# Nanobody mutations against a TetR/AcrR family regulator

The target is a TetR/AcrR family transcriptional regulator from Bacillaceae.

Target sequence: MEVQTSQNTADKIKAVSLSLFARKGFEGTSLAEIASRVGIKKPSLYAHFKNKEDIFLAVIDKVMADYIAYFETVANKLVNRQAEEKLFILLKENTDYLRDEELGLIWKRMMLFPHETLKEKLKEKFLASEEKMTGTILAILKELKEDGIIQENTEEVLDAYYCLMDGTFEQVFYYPEIEHKRRLQHSWQVFWKGIKR

Starting nanobody, numbered sequentially like the target: QVQLQESGGGLVQAGGSLRLSCAASGSISRGSIMGWYRQAPGKEREFVATITSSGLTDYADSVKGRFTISRDNAKNTVYLQMNSLKPEDTAVYYCAVKQFFTFTDPPSKTYWGQGTQVTVSS

A model of the two together, with the target as the first chain:
């Protein structure tokens, strides 16, 4: 009972903190504000987390775990699709997932504007998350190459595919959804023409 | 927290059609996967169809070509058009939303509706 209550409070702290970190950044968020929004006293935060950094990194861990779970769920639904379809669908689903306002903002802050004191820890978490996605994407690329559909080196294609994923994510912040979907389609068409045999 | 409201079930003759709808209330992430499952008496709940917010659909083999899932993101509503209904389609149909952007353990959480009865008479 107390373990469930403690876990529920920790989850509420993380949920409130995600919203604050996404909107105000790490520096702009205080422990007092987090406690107030959760409805607890500031000392009660320390029963769950060491400090603000600990809360932030726990939030990032959960955001990344949820993202990978979504990515893997979509990939599993694609097992019977053509391999070339898989790459496009993964690109589209990934971009759509990150279009959520608060989730998109925290990803943007983490990727482009990491707080100086958190920079190395965030890099470690990003690379660990990327490793899981890389295995799935490489398996698809190897299938395409073994089937003679692409001739390019799979490592080079992977690098370009990540660049495309990052670029389409950033465009979410600048273009209306309809225009962004059109740009994603055109970017994929050019990319695909560049790698297919 | 997500709450689901199904509608559209009923009694229909074999060969007929029904359209189910399910409105979700609360905050729905863009990564959510909405769908339909069904449970006949004495059997386990089985997958029928899912759809992502971007429109990626998935169907059970038993309903392919007869059922069509669709989704209105602005209304947070999922639909199931059921054509060429057979007596073996008789079941309670449950709306489901799998939402990934939550702070629960495991990484995602599935919310279920109360279900709506579909009965196909021969």
């Amino acid at each position: 009972m107390e373990v469930q209550t403690s876990q529920n409070t920790a989850d509420k702290i993380k949920a409130v903190s995600l919203s604050l970190f996404a909107r105000k950044g790490f520096e702009g968020t205080s422990l007092a504000e987090i406690a107030s929004r959760v409805g607890i006293k500031k000392p009660s935060l320390y029963a769950h987390f060491k400090n603000k950094e600990d809360i932030f990194l726990a939030v990032i861990d959960k955001v990344m775990a949820d993202y990978i779970a979504y990515f893997e769920t979509v990939a599993n639904k694609l097992v019977n699709r053509q391999a070339e379809e898989k790459l496009f669908i993964l690109l589209k689903e990934n971009t759509d997932y990150l279009r959520d306002e608060e989730l998109g903002l925290i990803w943007k802050r983490m990727m482009l504007f990491p707080h100086e004191t958190l920079k190395e820890k965030l890099k470690e978490k990003f690379l660990a998350s990327e490793e899981k996605m890389t295995g799935t994407i490489l398996a698809i690329l190897k299938e395409l190459k073994e089937d003679g559909i692409i001739q390019e080196n799979t490592e080079e294609v992977l690098d370009a595919y990540y660049c495309l994923m990052d670029g389409t994510f950033e465009q979410v912040f600048y273009y209306p959804e309809i225009e962004h979907k059109r740009r994603l389609q055109h970017s994929w068409q050019v990319f695909w023409k560049g790698i297919k045999r | 927290q997500v709450q689901l409201q199904e509608s559209g079930g009923g009694l229909v003759q074999a060969g007929g059609s029904l359209r189910l709808s399910c409105a979700a209330s609360g905050s729905i992430s863009r990564g959510s996967i909405m769908g339909w499952y069904r449970q006949a008496p004495g059997k386990e709940r089985e997958f029928v169809a899912t759809i992502t917010s971007s429109g990626l659909t998935d169907y059970a083999d038993s309903v392919k070509g007869r059922f069509t899932i669709s989704r209105d993101n602005a209304k947070n509503t999922v639909y199931l058009q059921m054509n060429s209904l057979k007596p073996e389609d008789t079941a309670v149909y449950y709306c489901a939303v799998k939402q990934f952007f939550t702070f629960t353990d495991p990484p995602s959480k599935t919310y279920w509706g109360q279900g709506t009865q579909v009965t196909v008479s021969s």

All structures and binding changes below were predicted by computation, not measured.

## K98E

K98E in CDR3 was predicted to improve binding and became the reference. Lysine and glutamate both only grazed target Thr73, so the contacts did not explain the benefit of reversing the charge.

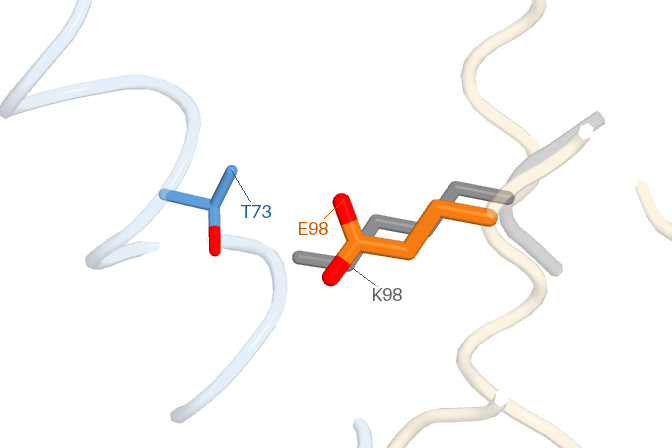
K98E beside target Thr73, with the old side chain gray, the new one orange and target residues blue. Throughout, dashed lines are the polar contacts of just the one model drawn; the text goes by what most predictions agree on, which may be fewer bonds.

## R30K/P106I

R30K/P106I ranked far worse than the reference. In CDR1, Arg30 had formed salt bridges with target Asp96 and Glu177, while Pro106 in CDR3 had brushed target Lys62. The mutant could not be placed reliably, leaving it unclear whether the shorter cation or the replaced proline was responsible.

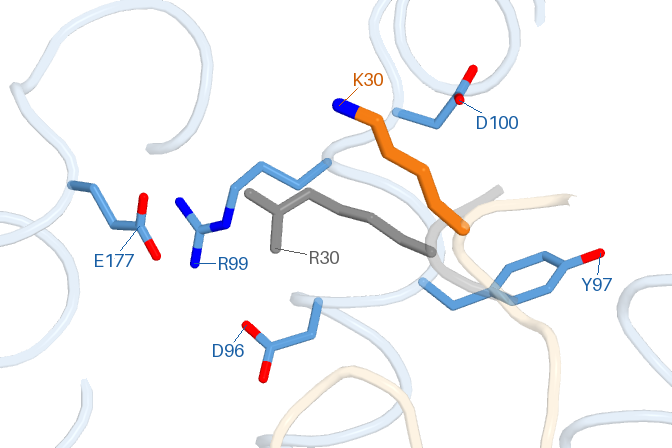
R30K near target Asp96, Arg99 and Glu177.

## R30Y/S53R

Computed binding went up with R30Y/S53R, which was carried forward. Tyr30 gave up the salt bridges and lay against target Arg99 and Asp100, possibly relieving repulsion between binder Arg30 and target Arg99. In CDR2, Arg53 rested on target Asp96, where serine had made a hydrogen bond. Binder Phe101 also lost contact with target Val63. Neither mutation could be credited separately.

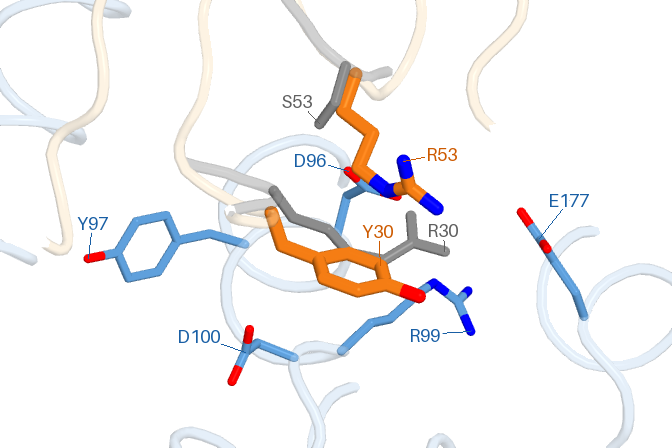
R30Y/S53R with target Asp96, Arg99, Asp100 and Glu177.

## T104N

T104N in CDR3 was predicted to be harmless but no better, so the reference stayed. Asn104 kept the hydrogen bond to target Lys62, a backbone interaction that needs no particular side chain. Binder Phe101 regained target Val63 without evident benefit.

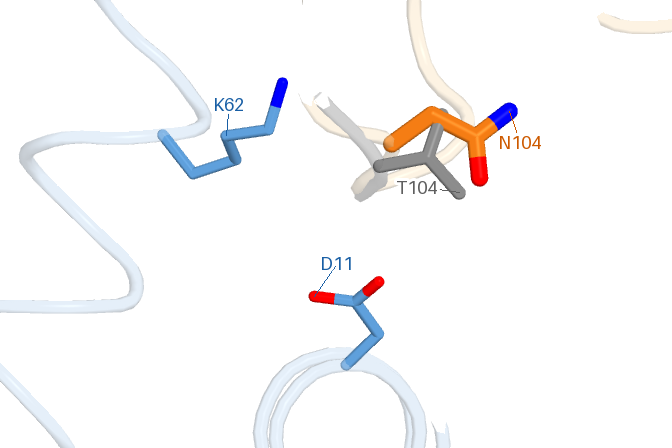
T104N near target Asp11 and Lys62.

## T52V/L56I

The CDR2 mutant T52V/L56I was predicted to bind far more weakly. Thr52 had hydrogen-bonded to target Glu93, and Leu56 had nestled against target Leu78, Ile89 and Glu93. No dependable binding mode emerged. Valine lacks the hydroxyl and isoleucine branches closer to the backbone, so either could have spoiled the fit.

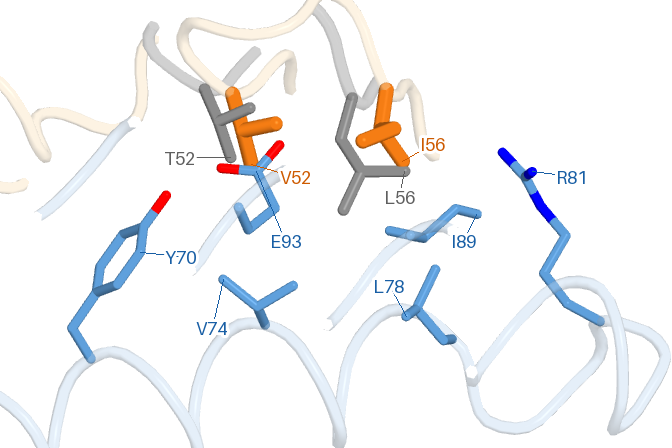
T52V/L56I among target Leu78, Ile89 and Glu93.

## T52N/F101W

With T52N/F101W, computed binding fell sharply. The mutations altered the threonine bonded to target Glu93 and enlarged the CDR3 ring touching target Leu18 and Leu103. Asparagine can still donate hydrogen bonds, but with different reach and geometry. The modelled complex was too uncertain to show which change mattered.

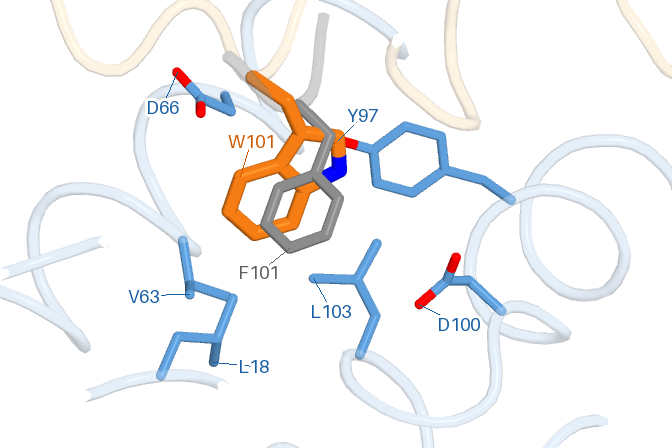
F101W near target Leu18, Asp100 and Leu103.

## S54G/L56Q

S54G/L56Q ranked much worse and gave no trustworthy placement. Ser54 in CDR2 had hydrogen-bonded to target Glu93 and touched target Asp96. Removing its hydroxyl, or putting polar Gln56 against hydrophobic target Leu78 and Ile89, may have undermined this loop's hold.

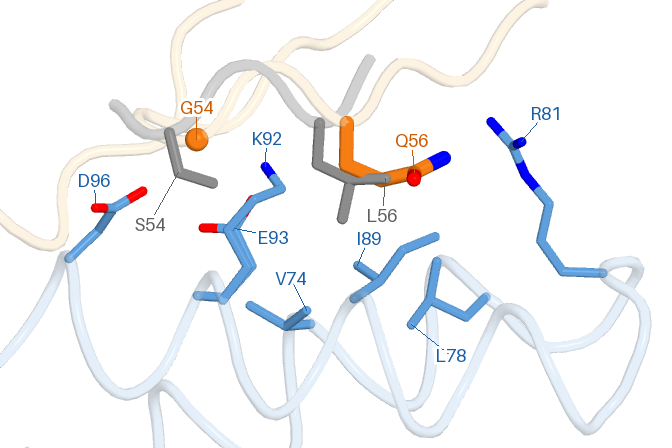
S54G/L56Q with target Leu78, Ile89, Glu93 and Asp96.

## T57E/P106S

T57E/P106S was predicted to bind more tightly and became the reference. Glu57 in CDR2 retained threonine's backbone hydrogen bond to target Arg81. Ser106 made a backbone hydrogen bond to target Lys62, which proline had only skimmed. Binder Asp105 gained a hydrogen bond to target Gln7, although it also approached the like-charged target Asp11. Replacing proline may have let CDR3 settle more closely, but the mutations were not tested apart.

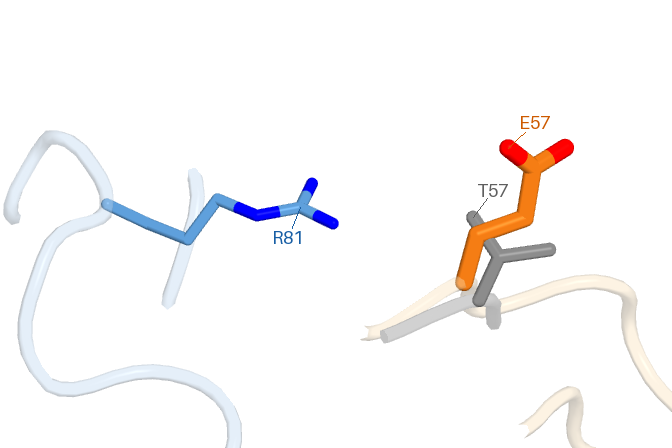
T57E beside target Arg81.

## F101N

F101N left computed binding essentially unchanged and was not kept. Phenylalanine had touched target Leu18, Asp100 and Leu103. Asparagine retained the Leu103 contact and hydrogen-bonded to target Tyr97, while binder Thr102 lost its backbone bond to target Asp66. The new polar contact may have offset the losses, and the ring appeared dispensable.

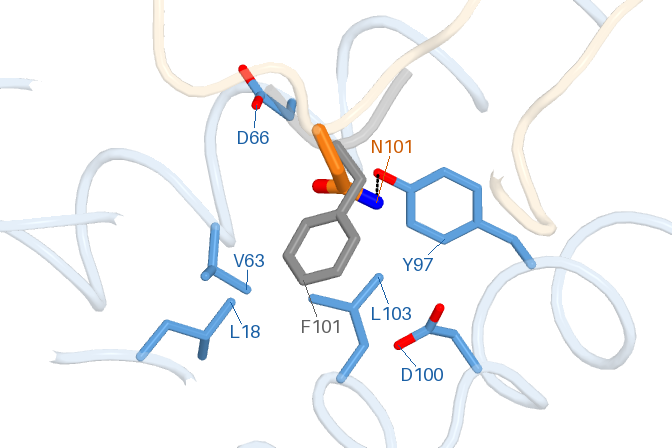
F101N with target Leu18, Tyr97, Asp100 and Leu103.

## S54E

S54E was predicted to impair binding and was dropped. Glu54 reached target Lys181 for a salt bridge and touched target Lys92, Glu93 and Asp96. However, serine's hydrogen bond to Glu93 was gone, and the new carboxylate sat near that of Asp96. These costs probably outweighed the salt bridge.

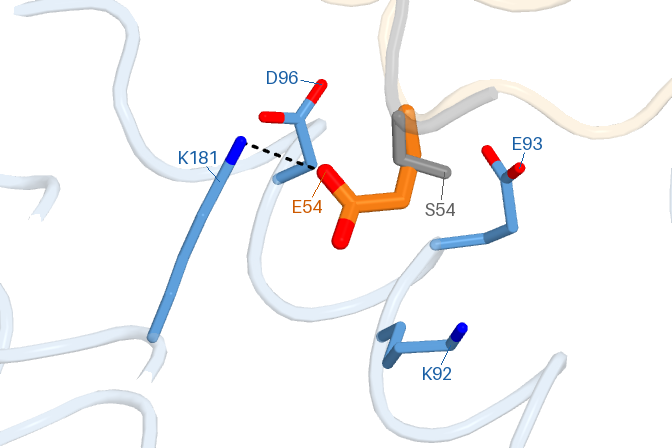
S54E among target Lys92, Glu93, Asp96 and Lys181.

## T104S

T104S ranked level with the reference, which was retained. Like threonine and asparagine, Ser104 bonded to target Lys62 through the backbone. Binder Asp105 lost its hydrogen bond to target Gln7, suggesting that this bond contributed little.

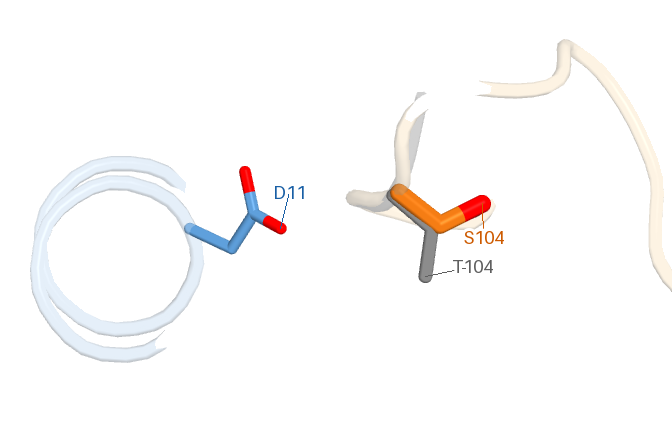
T104S near target Asp11.

## P107N

P107N in CDR3 was predicted to be neutral and was not adopted. Proline had lain against target Asp66 and Ala69. Asparagine still touched Ala69 and hydrogen-bonded to Asp66, apparently an even exchange.

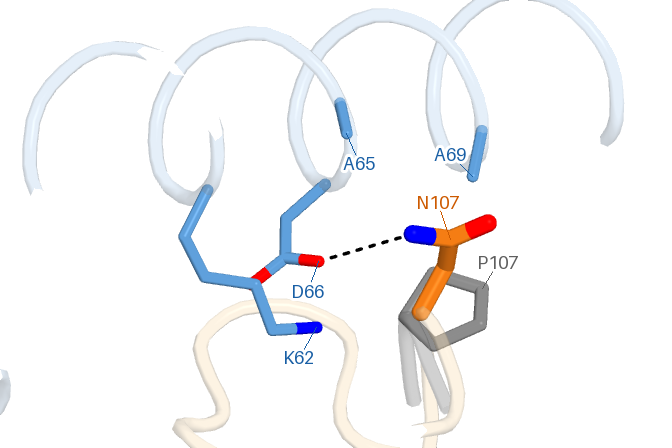
P107N with target Asp66 and Ala69.

## F100N/F101L

F100N/F101L was predicted to be very harmful. Phe100 in CDR3 had covered target Ala69, Tyr70 and Thr73, a helical surface that a small amide would shield poorly. Since position 101 had tolerated losing its ring, F100N was the likelier cause. The mutant's orientation was unresolved, however, and Leu101 was never tried alone.

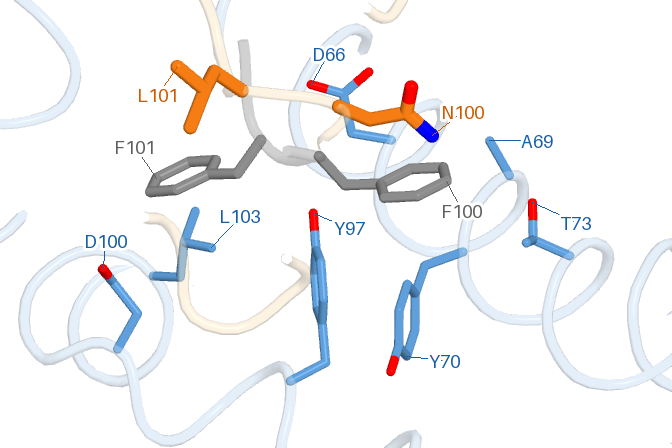
F100N/F101L near target Ala69, Tyr70, Thr73 and Leu103.

## T52V/S54G

Computed binding dropped steeply for T52V/S54G. Both hydroxyls that had bonded to target Glu93 were removed. Val52 merely touched that residue, while Gly54 made backbone hydrogen bonds to target Lys92 and Glu93, which apparently could not compensate. Binder Arg53 and Asp58 also lost their packing against target Asp96 and Lys77, respectively, although binder Phe101 gained a backbone bond to target Asp66.

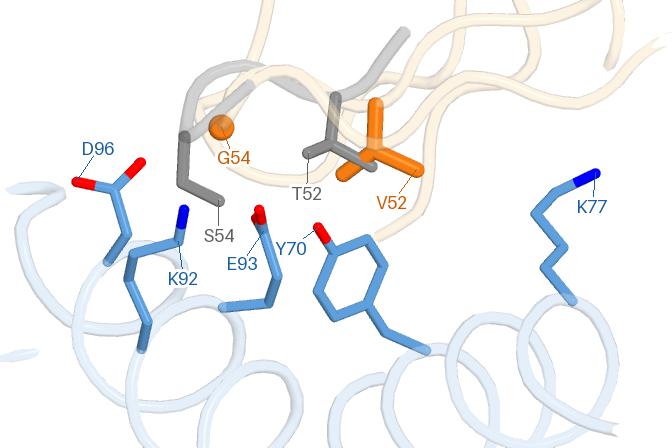
T52V/S54G with target Lys77, Lys92, Glu93 and Asp96.

## S54D/F101M

S54D/F101M ranked below the reference. Asp54 formed salt bridges with target Lys92 and Lys181, but traded serine's hydrogen bond for a negative charge close to target Glu93 and Asp96. Met101 kept contact with target Leu103, lost target Leu18 and Asp100, and made a backbone bond to target Asp66. The resemblance to S54E pointed to the acid, without clearing the methionine.

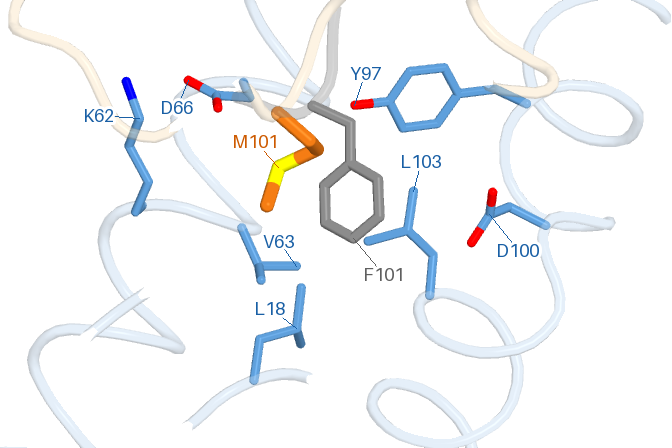
F101M near target Leu18, Asp66 and Leu103.

## Y30R/T102D

Y30R/T102D was predicted to impair binding severely. The restored Arg30 touched target Asp100 but lost tyrosine's contact with target Arg99, and its original salt bridges did not return. In CDR3, Asp102 lost threonine's backbone bond to target Asp66 and only grazed that residue and target Lys62. Repulsion from Asp66 may have contributed, though the two effects could not be separated.

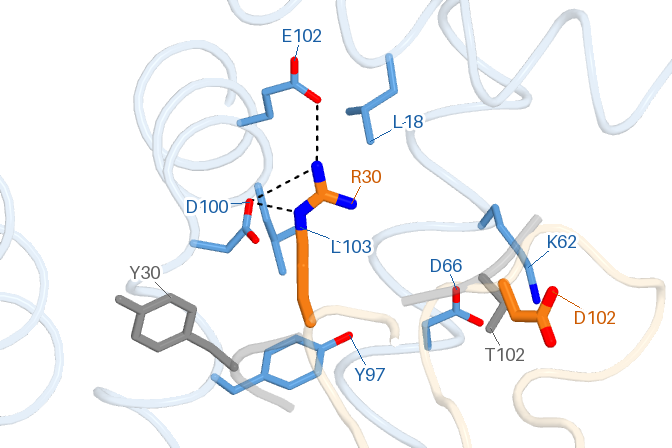
Y30R/T102D with target Lys62, Asp66 and Asp100.

## R53K/F101I

For R53K/F101I, predicted binding was much weaker. Lys53 found no lasting partner, whereas arginine had leaned on target Asp96, so positive charge alone seemed insufficient to hold that contact. Ile101 touched target Asp66 and Leu103 but no longer Leu18 or Asp100. Binder Asp105 lost its bond to target Gln7 and moved away from target Asp11. Either mutation could have driven the decline.

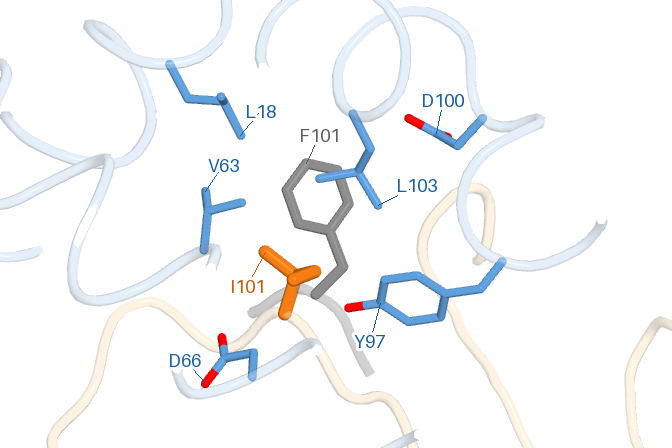
F101I near target Leu18, Asp66 and Leu103.

## Final design

The best design was R30Y/S53R/T57E/K98E/P106S. It ranked far better than the starting nanobody, and its interface was predicted with confidence.

Final sequence: QVQLQESGGGLVQAGGSLRLSCAASGSISYGSIMGWYRQAPGKEREFVATITRSGLEDYADSVKGRFTISRDNAKNTVYLQMNSLKPEDTAVYYCAVEQFFTFTDSPSKTYWGQGTQVTVSS

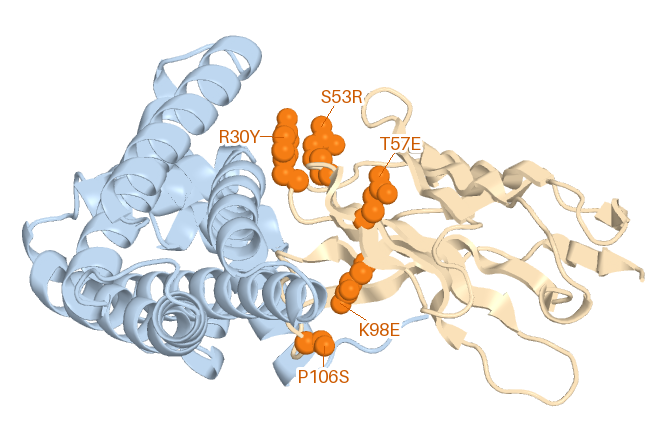
The final complex, with the target pale blue, the binder pale orange and side chains that differ from the start as orange spheres.

## What this target wants from a binder

In CDR2, the predictions favor small hydroxyl side chains at binder positions 52 and 54, both bonding to target Glu93, with Leu56 against target Leu78 and Ile89. Every mutant altering these positions ranked worse, although only S54E was tested alone. Acids at 54 are best avoided, even when they reach target lysines. Binder Thr50 and Asp58 engaged target Lys77, and Ile33 touched target Tyr70 and Lys77, but none was varied.

Along target Asp96, Arg99 and Asp100, the predictions favor binder Tyr30 together with Arg53. They also favor Glu57 together with Ser106, and Glu98 for reasons the contacts left open.

In CDR3, they support keeping aromatic Phe100 over target Ala69, Tyr70 and Thr73, and Thr102 rather than an acid beside target Asp66, though both inferences rest on double mutants. The untested Phe103 covered target Lys14, Ala15, Leu18 and Lys62. There appears to be more freedom at binder positions 101 and 107, which accepted asparagine, and at 104, where threonine, asparagine and serine all preserved the backbone bond to target Lys62.